# Side-chain changes in a nanobody against a ubiquitin-like protein

The target is a ubiquitin-like domain-containing protein from sordariomyceta.

Target sequence: MLIKVRTLTGKEIELDVEADNKIERVKEKVEEKEGIPPVQQRLIYGGKQMADDKLVQDYDLEPGATLHLVLALRGGI

Starting nanobody, numbered sequentially along the chain: ELQLVESGGGLVQAGGSLTVSCAASGFISNVLVMGWSRQAPGKERELVAAIFDDGSLNWADTVKGRFTISRDNAKNTLYLQMNSLKPEDTAMYYCAKLILRRGRDYDYWGQGTQVTVSG

A model of the two together, with the target as the first chain:
Amino acid sequence: MLIKVRTLTGKEIELDVEADNKIERVKEKVEEKEGIPPVQQRLIYGGKQMADDKLVQDYDLEPGATLHLVLALRGGI
Amino acid sequence: ELQLVESGGGLVQAGGSLTVSCAASGFISNVLVMGWSRQAPGKERELVAAIFDDGSLNWADTVKGRFTISRDNAKNTLYLQMNSLKPEDTAMYYCAKLILRRGRDYDYWGQGTQVTVSG
């Protein structure tokens, strides 16, 4: 299933994901394309921040769905 | 139609401070994320700072400790306070908002405001 990941800078990438993929795996696919470690990624869909241990099918994604990526840099260091 | 308008850019000396703001045309609700990005000449646009609906904050490493992001919910306005400015901070600064509408996420951007740091 092809989906899009879009950033607050307007950059958009396309990912091929399976319904049984964990969101952690989706973040790994983003890392493969963009070099951003999964721990620094927040993925948003349908007003919800996606949880790493949930599946793609848990979010009712349709082909061509757009996920929004925002980097999650901690300010505490 | 929602439109974002940045303002407050200008020319400033290195070590100086500047506040840029982002106003929205009309009322908006269900804002998931608000943020600032910038594009310097010859570079790709990069995230500078973001504030999430739960109050958590993200920062680019290059601005951490020098920039503060804040919002005024009553005025529906987003601010970026920039301190200790460096020539490397010279860029067009863009406001962005991610909004939930009828179960779908929509992103909006403004036209940008130029910040130039001479030094």

All structures and binding effects described here are computed predictions, not measurements.

## N58->Y

Introduced into the starting design, N58->Y produces a predicted gain in binding to the target. In the binder's CDR2, N58 lies against target L71 and A72 and hydrogen-bonds to the L71 backbone. Tyrosine gives up that bond but stays against L71, while binder D54 gains a salt bridge to target R42. The benefit may come from the broad ring meeting a nonpolar side chain, from the new charge pair, or from both. This mutant becomes the parent.

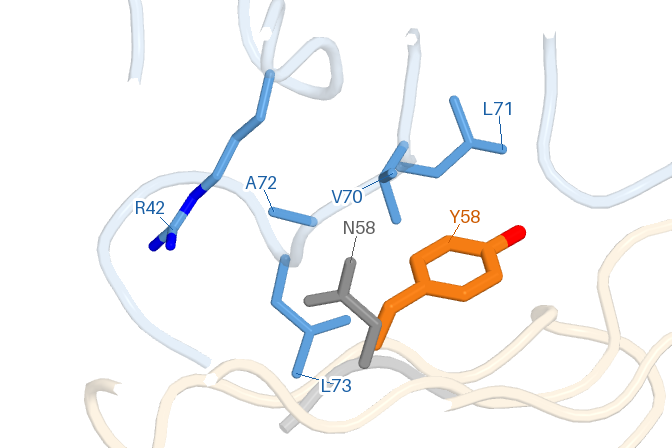
N58->Y near target R42, V70, L71, A72 and L73, with the old side chain gray, the new one orange and target residues blue. Here and below, any dashes link polar atoms that lie close in one sampled model; the text counts only contacts that most of the models share.

## Y58->A/G103->M

According to the structural model, Y58->A/G103->M greatly decreases binding. In the parent, Y58 rests on target L71 and CDR3 residue G103 grazes target G46, but the mutant cannot be placed reliably. Alanine removes the ring, and methionine adds bulk where glycine allowed a flexible backbone. Either could be responsible, and neither is kept.

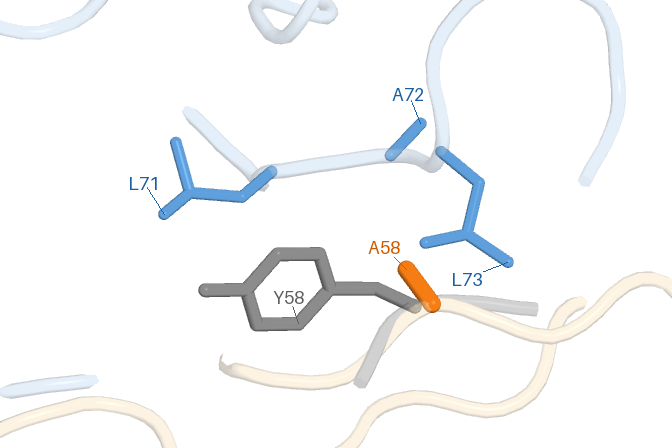
Y58->A, with the mutant laid onto the parent's pose, beside target L71, A72 and L73.

## D107->A

D107->A appears to have little effect on predicted binding. In CDR3, D107 forms a salt bridge with target R6 and contacts target H68, whereas alanine only brushes H68. New contacts from binder A96 to target L8 and from binder D105 to H68 may compensate, or the bridge may contribute little. The parent is retained.

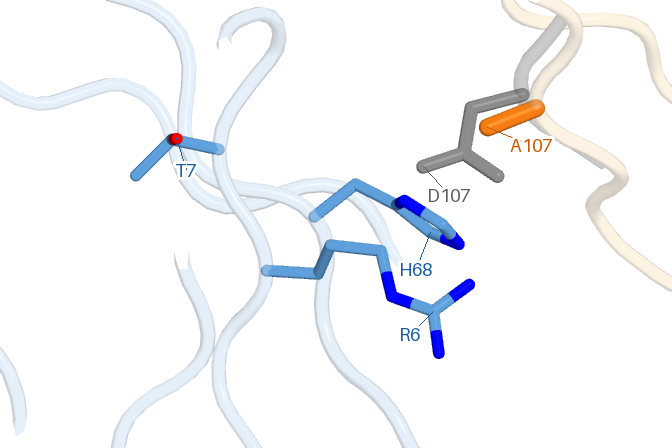
D107->A with target R6, T7 and H68.

## F52->H/D105->S

Introduced into the parent, F52->H/D105->S produces a computed gain in binding. In CDR2, F52 lies against target R42, V70, L71 and A72. Histidine keeps a flat ring in much the same place and adds hydrogen bonds to R42 and the L71 backbone, which phenylalanine cannot offer.

In CDR3, D105 contacts target Y45 and G46 and bonds to the backbones of target G46 and G47; serine keeps only the G47 bond. Binder Y58 also reaches target L73, while binder L98 and L100 loosen from target I44 and G47, respectively. The histidine's bonds are a plausible source of the gain, but the two changes cannot be credited separately. Both pass into the new parent.

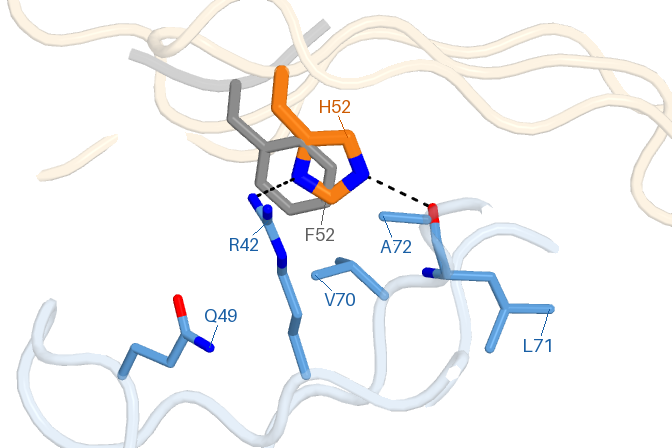
F52->H among target R42, Q49, V70, L71 and A72.

## A96->G

In the structural model, A96->G decreases binding. At the base of CDR3, A96 lightly touches target L8. Glycine makes no lasting contact, and binder W109 loses its contact with target G10, although binder D107 gains a hydrogen bond to target H68. The methyl group may fill a small space or steady the loop, and the parent keeps it.

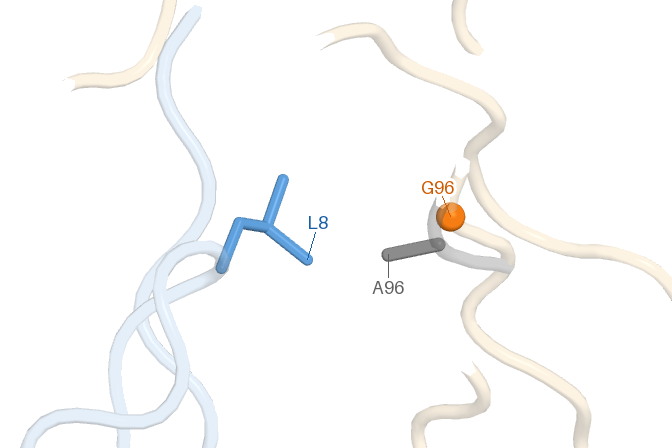
A96->G beside target L8.

## L100->Y

L100->Y appears to leave predicted binding about the same. CDR3 residue L100 only skims target G46 and G47. Tyrosine lies more fully against both, and binder L98 regains contact with target I44. Glycines expose flat backbone on which a ring can rest, yet the added contact brings no clear benefit here. The parent keeps leucine.

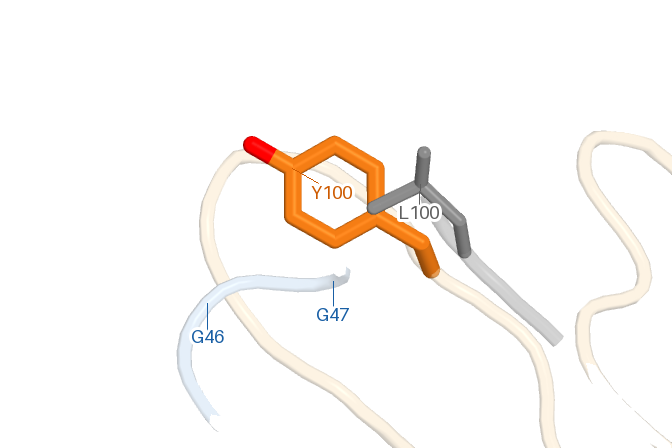
L100->Y beside target G46 and G47.

## L32->G

Made in the parent, L32->G produces essentially no net change in computed binding. In CDR1, L32 is only marginally in touch with target I44 and G47, and glycine has no stable contact. Binder L100 and D107 gain contacts with target G47 and H68, respectively, while binder W109 loses those with target L8 and T9. The leucine seems dispensable, but the change is not carried forward.

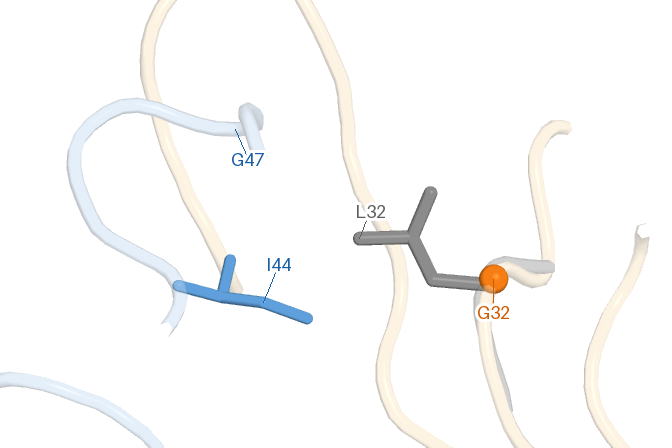
L32->G near target I44 and G47.

## D54->T

According to the model, D54->T sharply decreases binding. CDR2 residue D54 forms a salt bridge with target R42, which the neutral threonine hardly reaches. Binder H52 no longer rests against R42, binder S56 loses its hydrogen bond to it, and binder S105 switches its bond from target G47 to H68. Binder D53 takes up a bridge to R42 without rescuing the mutant, suggesting that the placement of the charge matters. D54 stays.

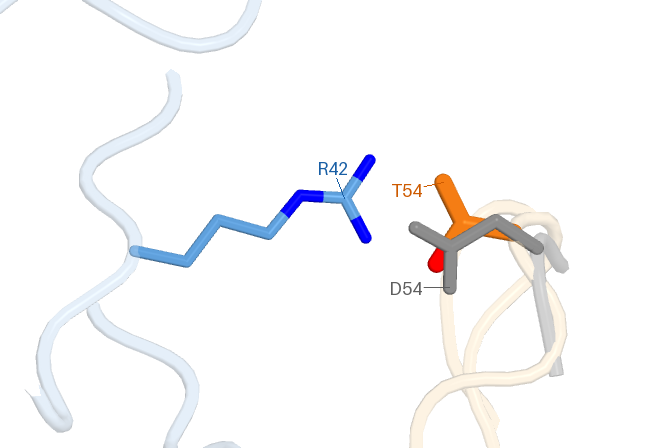
D54->T beside target R42.

## L98->W

L98->W appears to impair predicted binding severely. In CDR3, L98 sits against target H68, close to the nonpolar target I44. With tryptophan, the model finds no dependable arrangement of the complex, so no new contacts can be assigned. The double ring is probably too large for the space, and the parent is unchanged.

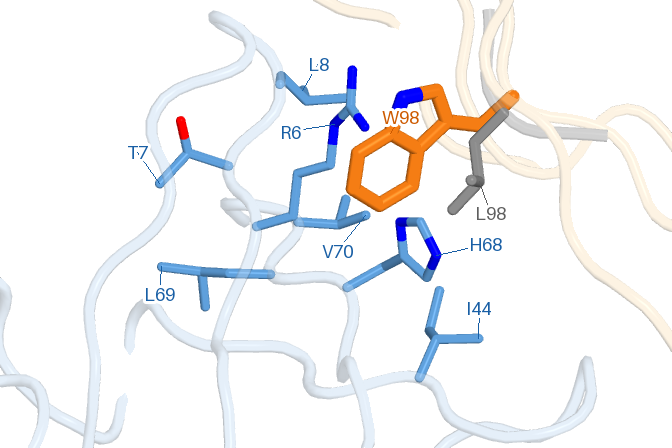
L98->W among target R6, L8, I44, H68 and V70.

## S105->W

Introduced into the parent, S105->W produces a large predicted loss in binding. Serine's hydrogen bond to the target G47 backbone gives way to ring contacts with target I44 and G47, and binder L32 also settles against I44. More contact is thus no guarantee of improvement. A small polar group probably suits this exposed backbone better than a bulky ring, and S105 is retained.

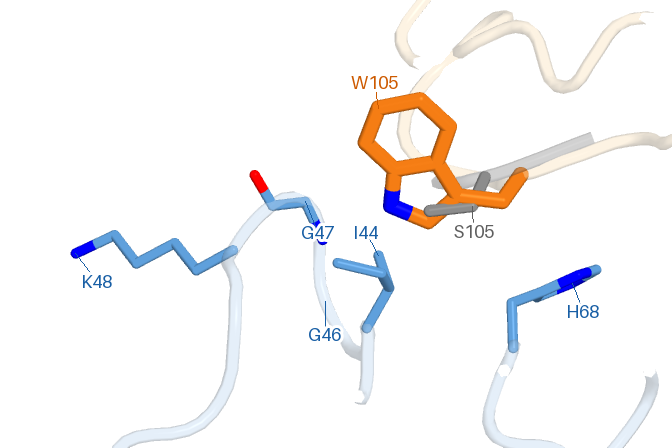
S105->W near target I44, G46, G47, K48 and H68.

## D54->Y/S56->K

The structural model indicates that D54->Y/S56->K greatly decreases binding. Both CDR2 residues engage target R42 in the parent, D54 by a salt bridge and S56 by a hydrogen bond. The mutant has no trustworthy bound structure. Removing a negative charge and adding a positive one beside an arginine is likely unfavorable, though each change's share is unknown. Both are discarded.

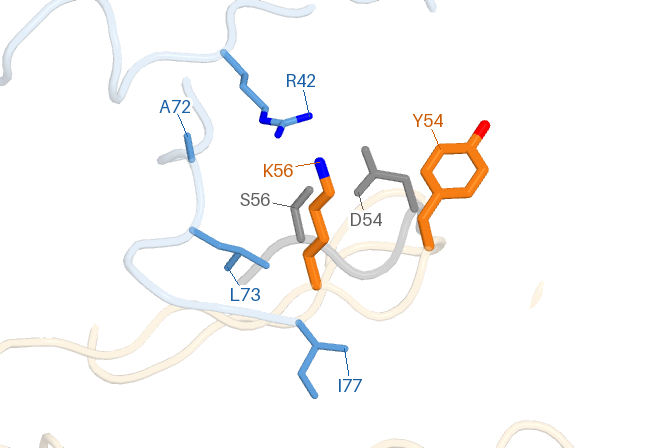
D54->Y/S56->K with target R42, A72, L73 and I77.

## Y58->N/G103->A

Y58->N/G103->A appears to weaken computed binding greatly. The parent's Y58 lies along target L71 and L73, and its G103 brushes target G46 and G47; the mutant's position is uncertain. Asparagine at 58 allowed a defined complex in the starting design, which casts some suspicion on the loss of glycine. No mutant changes G103 alone, however, so this remains an inference. The parent stands.

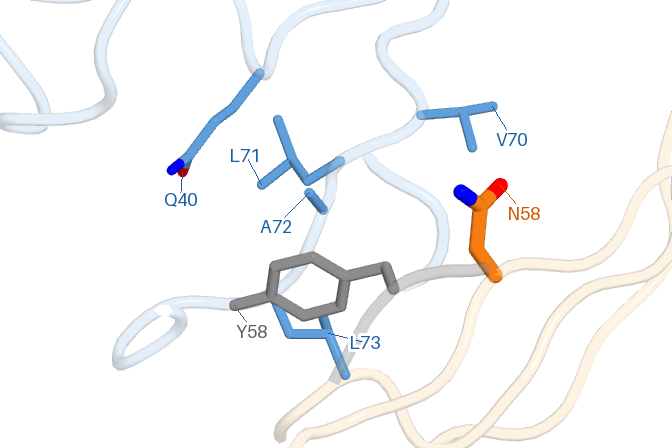
Y58->N with target Q40, V70, L71, A72 and L73.

## H52->Y/Y58->D

Placed in the parent, H52->Y/Y58->D produces a large loss in modelled binding. These CDR2 residues together cover target R42 and the stretch from V70 to L73, and no reliable complex emerges once they are replaced. Tyrosine may be too long to reproduce the histidine's hydrogen bonds, while aspartate would put a charge beside two target leucines. The effects cannot be separated, and neither change is kept.

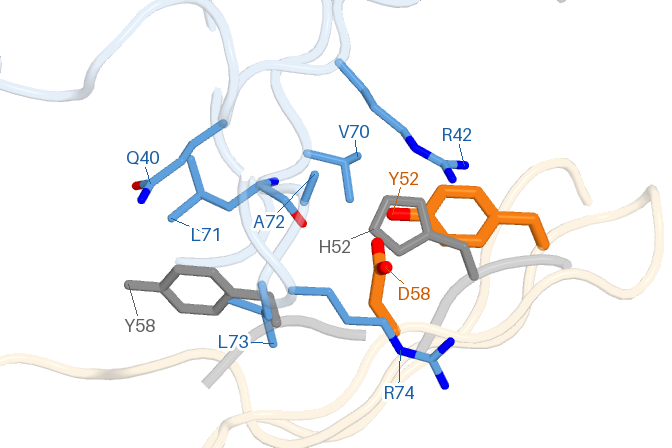
H52->Y/Y58->D near target R42, V70, L71, A72 and L73.

## L32->I/L98->N

According to the structural model, L32->I/L98->N strongly decreases binding. In the parent, L32 grazes target I44 and G47 and L98 rests on target H68, but the mutant's contacts cannot be determined. Since position 32 tolerates glycine, the polar asparagine at 98 is the likelier cause, although the branching of isoleucine could also matter. Both leucines remain.

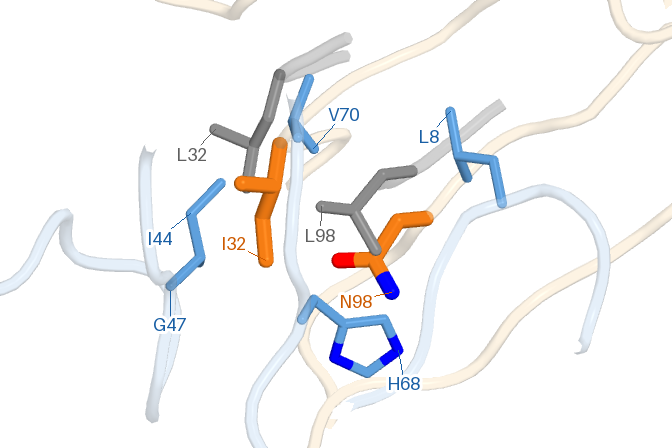
L32->I/L98->N with target L8, I44, G47, H68 and V70.

## V33->L

V33->L appears to impair predicted binding greatly. At this CDR1 position, valine and leucine both contact target L8 and V70, so the contacts do not explain the result. One possibility is that a closely fitted nonpolar site cannot comfortably take the longer, differently branched side chain. The parent keeps valine.

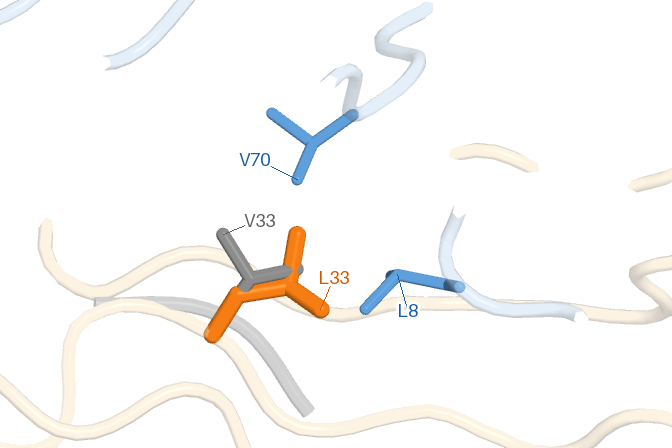
V33->L beside target L8 and V70.

## D107->A in the parent carrying H52 and S105

Introduced into this parent, D107->A again produces almost no net change in predicted binding. The salt bridge to target R6 disappears, leaving alanine in faint contact with target H68. Binder W109 leaves target T9 but gains contact with R6 and a hydrogen bond to the target L8 backbone, and binder L98 meets target I44. The bridge thus seems dispensable in both backgrounds. With no gain, the change is set aside.

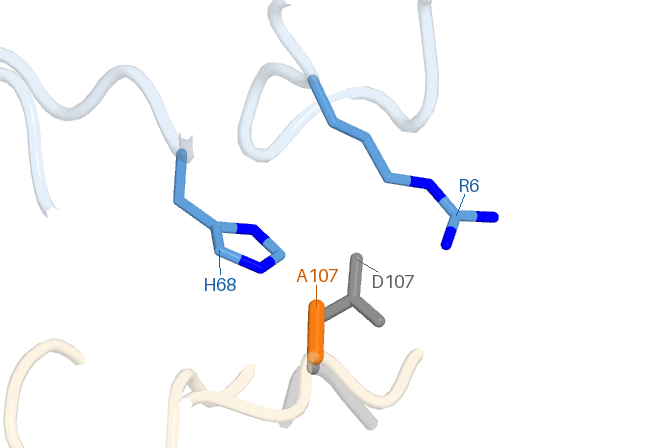
D107->A beside target R6 and H68.

## D54->N

In the model, D54->N decreases binding. Asparagine has nearly the shape of aspartate but no charge, and it makes no persistent target contact. Target R42 loses both the salt bridge and its hydrogen bond from binder S56. Added contacts from binder L100 to target G47 and from binder D107 to target H68 do not make up the difference. Together with the larger loss for threonine, this points to a need for negative charge, and D54 stays.

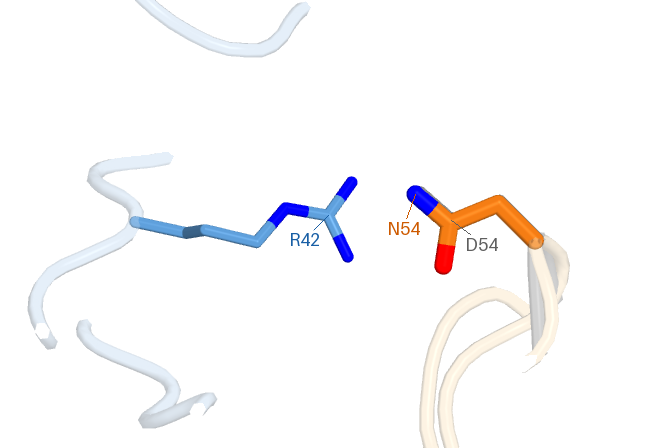
D54->N beside target R42.

## L98->Y

L98->Y appears to impair modelled binding severely. Leucine contacts target H68, whereas the tyrosine mutant cannot be positioned with confidence. The result matches that of tryptophan and suggests a space suited to a medium aliphatic side chain, with little room for a large ring. L98 is retained.

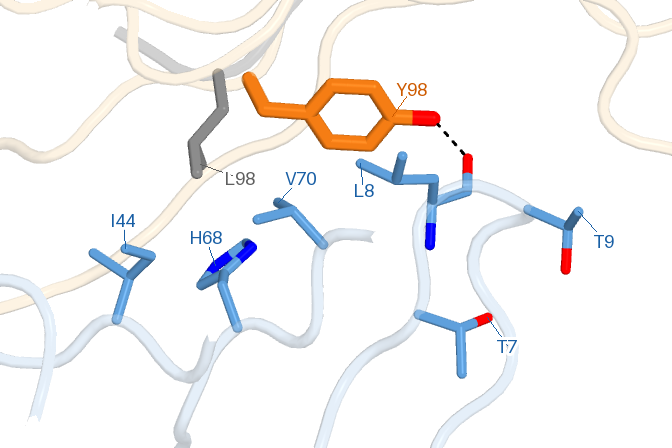
L98->Y among target T7, L8, T9, I44, H68 and V70.

## L100->K

Introduced into the parent, L100->K produces a predicted gain in binding. Where leucine skims target G46 and G47, lysine lies against G47. Binder L98 regains target I44, and binder D107 contacts and hydrogen-bonds to target H68. Similar contacts arise in mutants that bring no gain, so they do not fully explain this one. Lysine may suit the site because its flexible chain can follow the target loop while its charged tip stays in water. The change is kept.

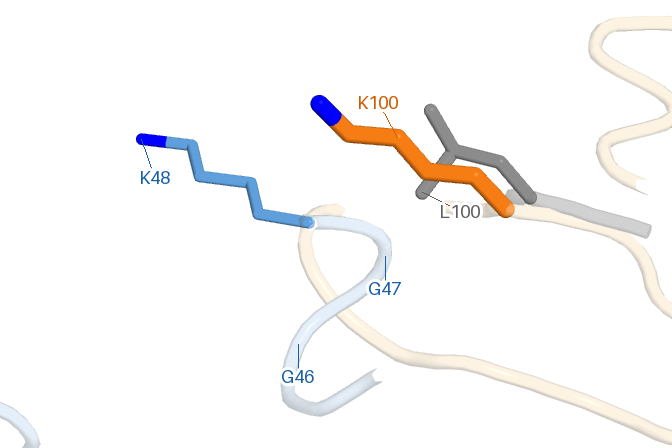
L100->K beside target G46, G47 and K48.

## F52->H/N58->Y/L100->K/D105->S

The best design in the series combines these four changes. It is predicted to bind far better than the starting nanobody, and its interface is modelled with confidence.

Final sequence: ELQLVESGGGLVQAGGSLTVSCAASGFISNVLVMGWSRQAPGKERELVAAIHDDGSLYWADTVKGRFTISRDNAKNTLYLQMNSLKPEDTAMYYCAKLIKRRGRSYDYWGQGTQVTVSG

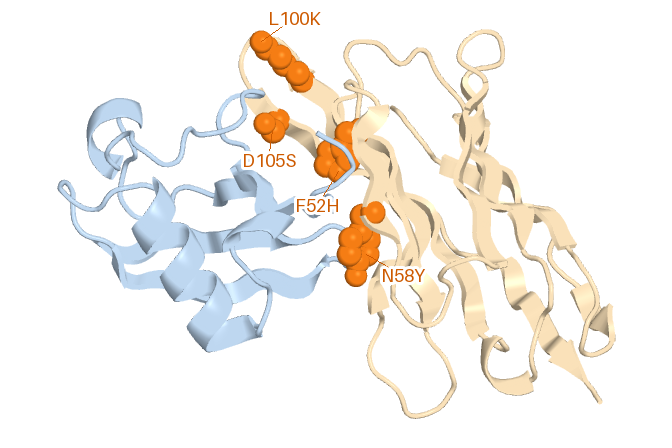
The whole final complex, with the target pale blue, the binder pale orange and the side chains that differ from the start as orange spheres.

## What the target wants from a binder

Around target R42, the predictions favor a polar network from CDR2: a negative charge at binder position 54, supported by hydrogen bonds from H52 and S56. The evidence is firmest for D54, since both neutral replacements tested alone weaken predicted binding. Nearby, tyrosine is favored at binder position 58, against target L71 and L73.

On the nonpolar surface formed by target L8, I44 and V70, beside H68, the predictions favor closely sized aliphatic side chains: binder V33, A96 and L98. Leucine at 33, glycine at 96 and large aromatic rings at 98 are best avoided.

Along the target loop at G46 and G47, the favored binder has a small hydrogen-bonding residue at 105, where tryptophan fares badly, and lysine at 100. Keeping binder G103 is prudent, although it is only ever changed alongside position 58. Binder positions 32 and 107 are more forgiving, as each can be trimmed with little predicted effect. Of the two salt bridges, the predictions favor protecting the one to target R42 over the one to target R6.